# Design review: a nanobody against RusA

The target was the crossover junction endodeoxyribonuclease RusA from Nocardiopsaceae.

Target sequence: MTTPTTGRTVIVTLPPKLPLLSSNQRPHWATKARRTRLIRDTAAWTTRALREAPMQRAVVTAVVHPKTNRQFDPDNYHPTAKAALDGVVDAGLLPDDDKRHVIRTSYEAGPKTPEGWRFELRIEEVA

Starting nanobody, numbered sequentially along the chain: EVQLVESGGGVVQPGGSLRLSCAASGSVTLDFFAYWYRQAAGIERELIATILFTGIPKYVDSVKGRFTISRDNSENTMYLQMNSLRAEDTGLYYCAALQIEDDRLVFYWGQGTLVTVSS

All structures and effects described here were computed, and none was measured in an experiment.

## 1. D103E

The D103E replacement in CDR3 was predicted to improve binding. Asp103 already formed salt bridges with the target's helical Arg34 and Arg35. Glutamate kept both and added packing against target Pro19 and Arg35, suggesting that an extra methylene gave the same charge a more useful reach. Binder Ile100 and Leu105 lost contact with target Leu18 and Thr42, respectively. This candidate became the template.

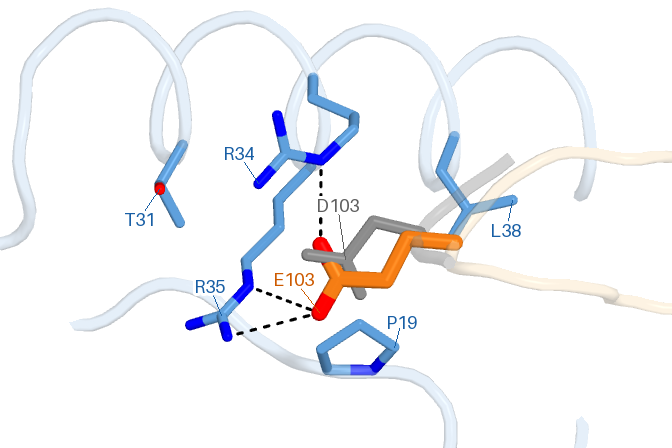
D103E, with the old side chain in gray, the new one in orange, and target Pro19, Arg34, Arg35 and Leu38 in blue. Throughout, dashed lines are the polar contacts of just the one model drawn; the text follows the consensus of the predictions, so the two can differ.

## 2. F53H

With F53H in CDR2, the candidate ranked level with the template, which was kept. Phe53 had lain along the target from Thr13 to Pro16. Histidine lost Pro16 but hydrogen-bonded to the backbone of Thr13, so a polar contact may have offset the reduced packing.

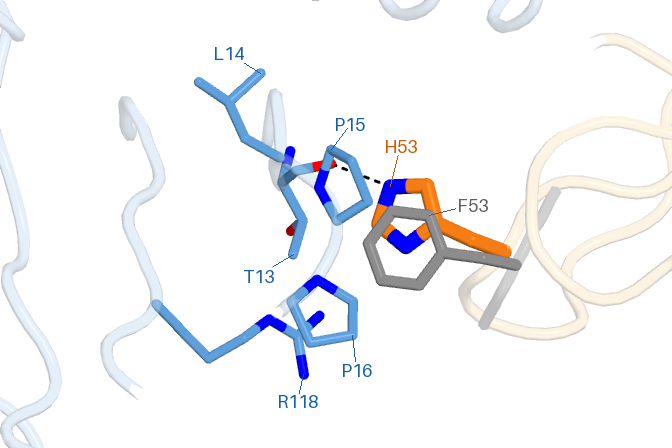
F53H beside target Thr13, Leu14, Pro15 and Pro16.

## 3. L105A and F107Y

Together, L105A and F107Y in CDR3 were expected to hurt. Leu105 had rested on target Leu38 and Asp41, whereas alanine scarcely reached that helix. Tyr107 met target Trp45 as phenylalanine had. Binder Phe32 and Phe33 also lost packing, although Ile100 regained target Leu18. Shortening the leucine seemed the likelier cause, but neither replacement was tried alone, and both were dropped.

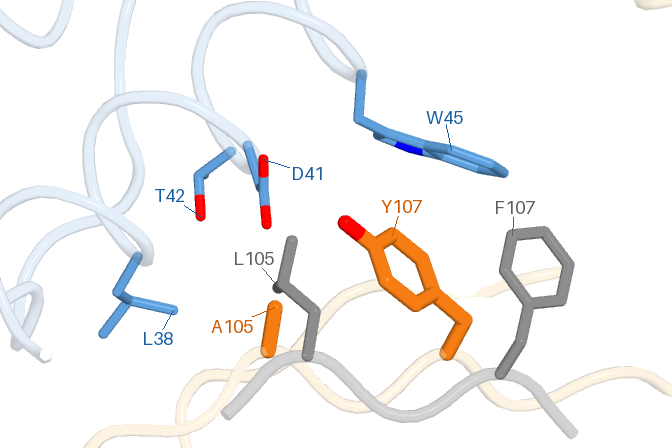
L105A and F107Y with target Leu38, Asp41, Thr42 and Trp45.

## 4. K58R

K58R in CDR2 was predicted to be harmless, with no gain. Lysine had touched target Leu50, while arginine spread across Ala49, Leu50 and Arg51 and hydrogen-bonded to the Leu50 backbone. The contacts did not explain why this broader footprint brought no benefit. The template kept Lys58.

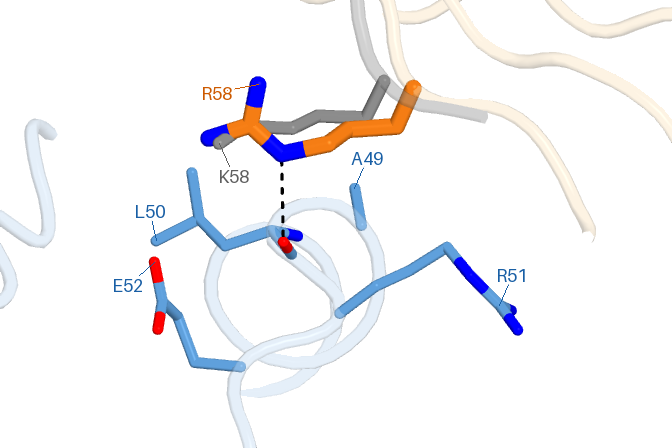
K58R near target Ala49, Leu50, Arg51 and Glu52.

## 5. F33I

The candidate carrying F33I in CDR1 was predicted to bind far more tightly. Phenylalanine had contacted target Trp45 and Thr46, while isoleucine sat against Trp45 and Ala49, one helical turn apart. Binder Phe32, Leu52 and Thr54 gained packing on target Thr42, Leu50 and Thr13, respectively, although Glu103 and Leu105 in CDR3 lost some. The smaller hydrophobic side chain probably let CDR1 and CDR2 settle closer. This became the template.

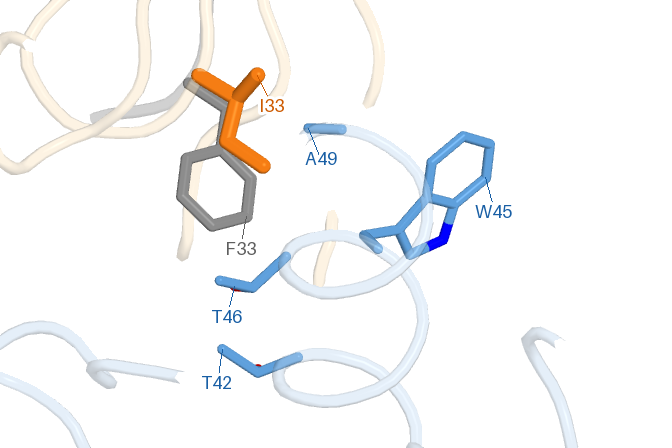
F33I against target Thr42, Trp45, Thr46 and Ala49.

## 6. I33E and E103N

Combining I33E with E103N was predicted to impair binding severely. Glu33 exchanged the packing on target Trp45 and Ala49 for packing and a hydrogen bond at Thr46, while the neutral Asn103 lost the salt bridges to target Arg34 and Arg35. Gains elsewhere, including a salt bridge from binder Asp31 to target Lys17, did not compensate. Either adding charge at a hydrophobic site or removing it beside the arginines could have been costly. Neither replacement was kept.

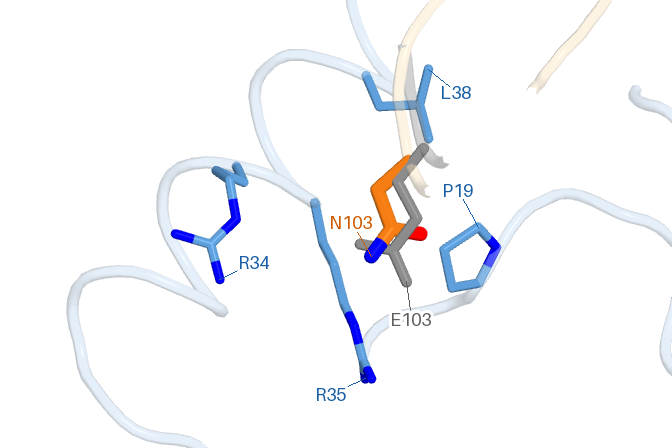
E103N with target Pro19, Arg34, Arg35 and Leu38.

## 7. Y35I and Y59F

The pairing of Y35I in CDR1 and Y59F in CDR2 ranked lower and was set aside. Before and after, position 35 only grazed target Trp45, and position 59 target Arg51. Binder Lys58 lost a hydrogen bond to the backbone of target Leu50, while binder Thr50 gained one to that of target Ala49. These mixed shifts offered no clear explanation.

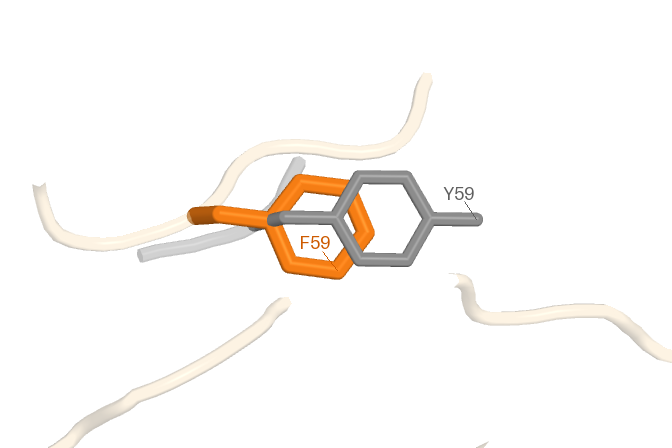
Y59F, with no target residue close enough to be drawn.

## 8. F32L and R104E

F32L in CDR1 together with R104E in CDR3 was predicted to be harmful. Phe32 had spanned target Pro15 and Thr42, but leucine reached only Pro15. Position 104 merely brushed target Leu38 with either charge. This candidate alone could not separate the lost packing from the charge reversal, and the template stood.

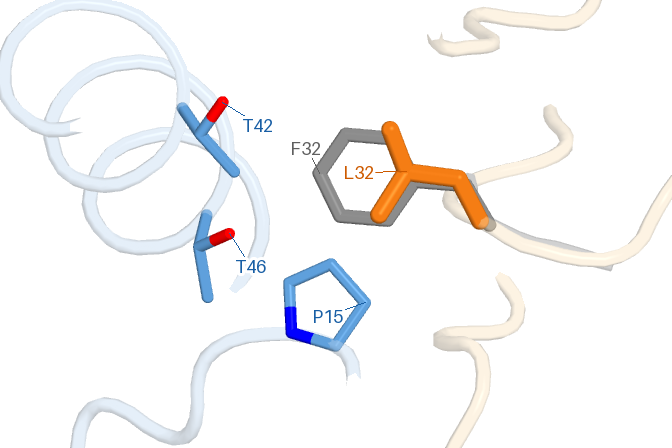
F32L near target Pro15, Thr42 and Thr46.

## 9. F32L

On its own, F32L was also expected to hurt. Leucine again held target Pro15 and lost Thr42, and a contact gained between binder Leu105 and target Leu38 did not make up for it. The charge reversal was therefore not needed for a decline. The aromatic ring, which stayed in the template, appeared to link the target's loop and helix in a way leucine could not.

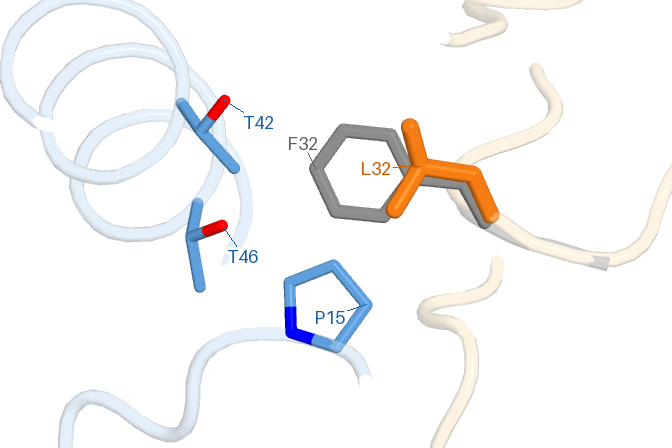
F32L alone, with target Pro15, Thr42 and Thr46.

## 10. F53H and P57T

With F53H and P57T in CDR2, the candidate ranked higher and became the template. His53 hydrogen-bonded to the backbone of target Thr13 and lay against Leu14 and Pro15. Position 57 had no lasting target contact as either residue. Binder Asp31 gained a salt bridge to target Lys17, and binder Ile56 and Lys58 gained packing on target Leu50 and Arg51, respectively.

F53H had been neutral on an earlier template. Removing the proline may have relaxed the loop, or Ile33 may have changed the histidine's setting, so neither replacement could take sole credit.

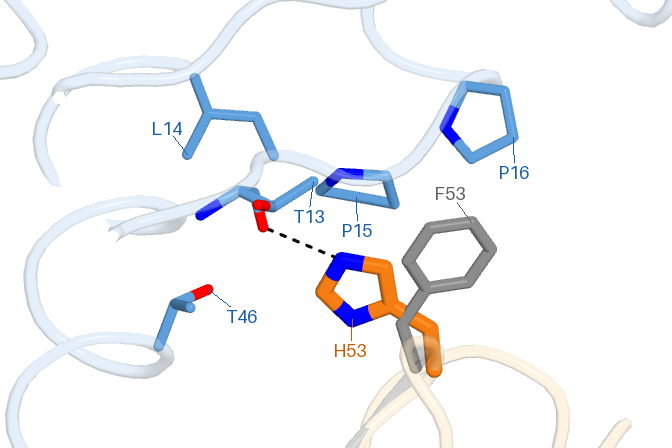
F53H beside target Thr13, Leu14, Pro15, Pro16 and Thr46.

## 11. D31E and H53T

Predicted binding was about the same after D31E and H53T. Glu31 preserved the salt bridge to target Lys17 and added contact with Pro16, whereas Thr53 lost the backbone hydrogen bond and only skimmed the target. The two effects may have cancelled, or both may have been small. The template was unchanged.

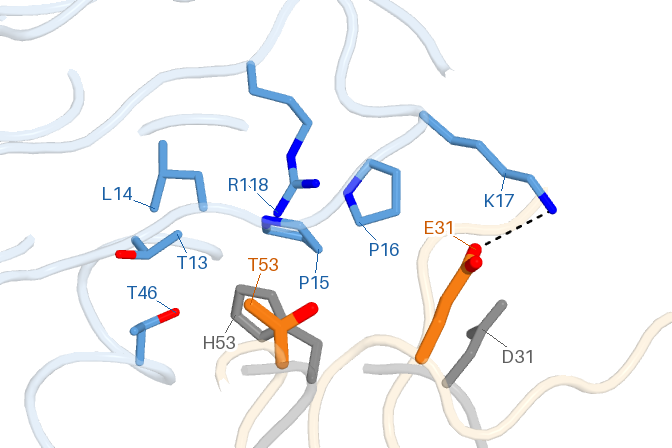
D31E and H53T along target Thr13, Leu14, Pro15, Pro16 and Lys17.

## 12. F32G and I33L

A candidate with F32G and I33L was predicted to bind more weakly and was not carried forward. Glycine, lacking a side chain, gave up target Pro15 and Thr42, while Leu33 held Trp45 but not Ala49. The salt bridge from binder Asp31 to target Lys17 also disappeared. Given the F32L result, the missing ring was a plausible cause.

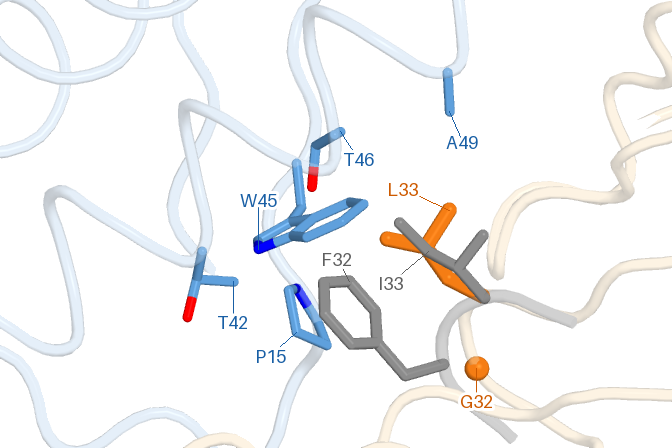
F32G and I33L with target Pro15, Thr42, Trp45 and Ala49.

## 13. R104V

R104V was expected neither to help nor to hurt. Valine, like arginine, made only glancing contact with target Leu38, suggesting that the interface depended little on this side chain's charge or length. Arg104 remained in the template.

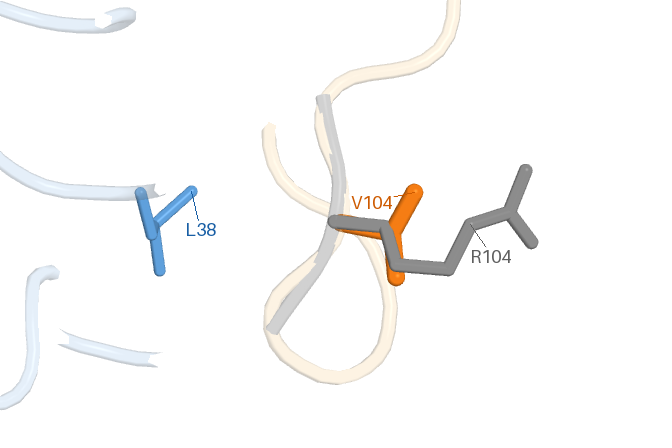
R104V near target Leu38.

## 14. L105F

The L105F candidate ranked alongside the template and did not displace it. Phenylalanine kept leucine's contacts with target Leu38 and Asp41 and extended to Thr42 and Trp45. Elsewhere, binder Lys58 gained a salt bridge to target Glu52, while binder Asp31 lost its bridge to target Lys17. The site seemed to have room for a larger hydrophobic group, with gains and losses roughly balanced.

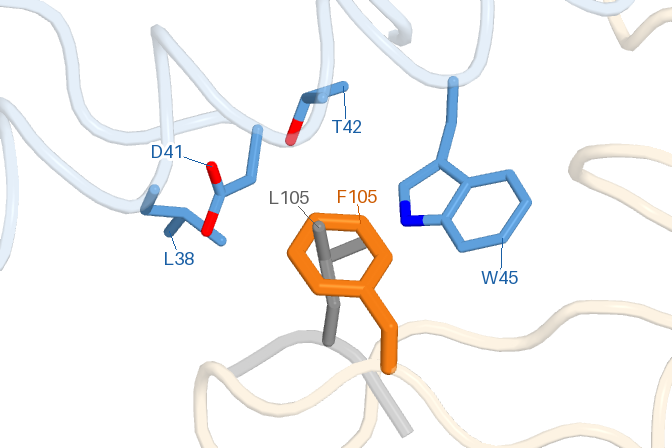
L105F against target Leu38, Asp41, Thr42 and Trp45.

## 15. F32T

F32T was predicted to impair binding and was not adopted. Threonine retained target Pro15 but fell short of Thr42, and binder Asp31 lost its salt bridge to target Lys17. As with leucine, a smaller side chain apparently could not cover both surfaces.

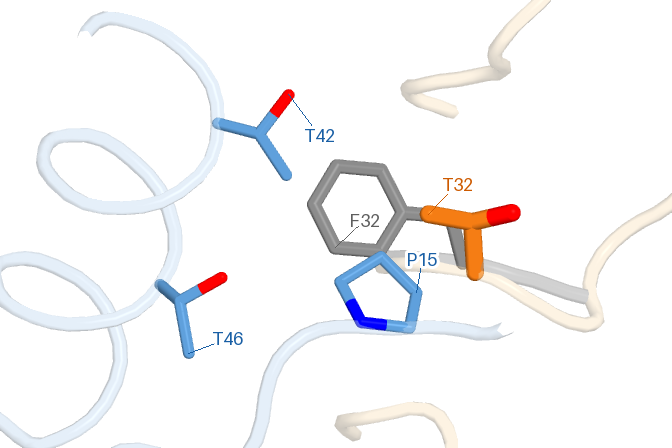
F32T with target Pro15, Thr42 and Thr46.

## 16. I33L

Taken alone, I33L was predicted to be harmless but no better, so Ile33 stayed. Leucine met target Trp45 and Ala49 just as its isomer had, suggesting that branching mattered little here. This pointed to F32G as the main liability in candidate 12.

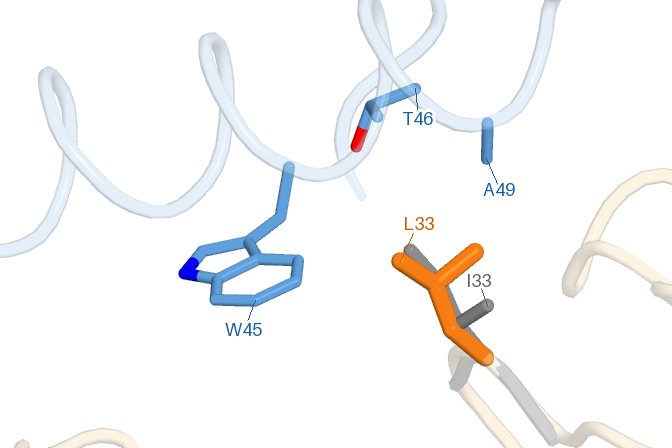
I33L beside target Trp45, Thr46 and Ala49.

## 17. F32T and Y35L

F32T combined with Y35L ranked lower than the template, which was retained. Thr32 again missed target Thr42, and Leu35 lost the tyrosine's faint contact with target Trp45. Binder Ile33 and Leu52 also lost packing, though Thr50 and His53 gained some. Because F32T had ranked lower by itself, the role of Y35L remained unresolved.

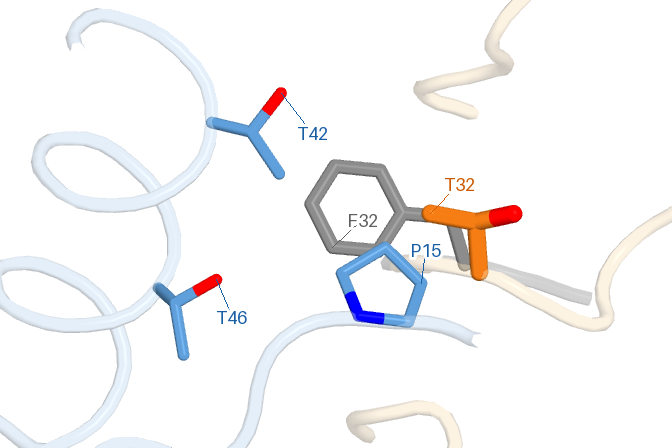
F32T near target Pro15, Thr42 and Thr46.

## The final design and what the target favored

The best design was candidate 10, which carried F33I, F53H, P57T and D103E. It ranked far higher than the start, and its interface was predicted with confidence.

Final sequence: EVQLVESGGGVVQPGGSLRLSCAASGSVTLDFIAYWYRQAAGIERELIATILHTGITKYVDSVKGRFTISRDNSENTMYLQMNSLRAEDTGLYYCAALQIEDERLVFYWGQGTLVTVSS

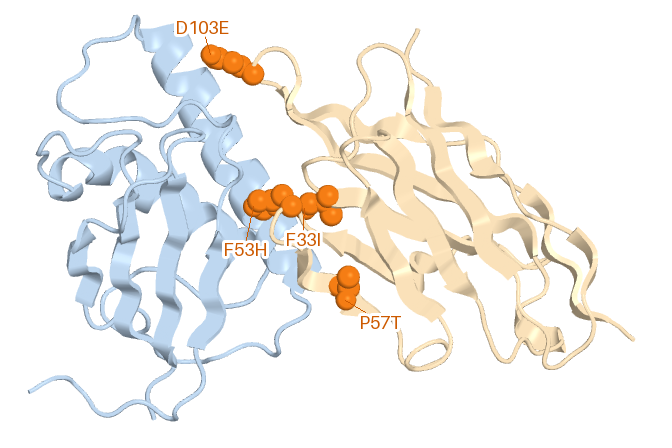
The final complex, with the target in pale blue, the binder in pale orange and the side chains that differ from the start as orange spheres.

The predictions favored a hydrophobic center laid along the target's helix. Binder position 32 did best as phenylalanine, spanning target Pro15 and Thr42, and position 33 as isoleucine or leucine against target Trp45 and Ala49. Binder Leu98, never varied, also rested on Trp45, while either leucine or phenylalanine at 105 covered target Leu38 and Asp41.

Around that center, the models favored complementary polar groups: glutamate at binder position 103 for target Arg34 and Arg35, and either acidic residue at 31 for target Lys17. In CDR2, His53, adopted together with Thr57, bonded to the backbone of target Thr13, though that bond appeared dispensable alongside D31E. Binder Leu52, Ile56 and Lys58 covered the target from Ala49 to Arg51.

The predictions argued against shrinking binder position 32 or returning to phenylalanine at 33. On the less certain evidence of paired replacements, they also discouraged a negative charge at 33, loss of the charge at 103, alanine at 105, and replacing Tyr35 and Tyr59 together.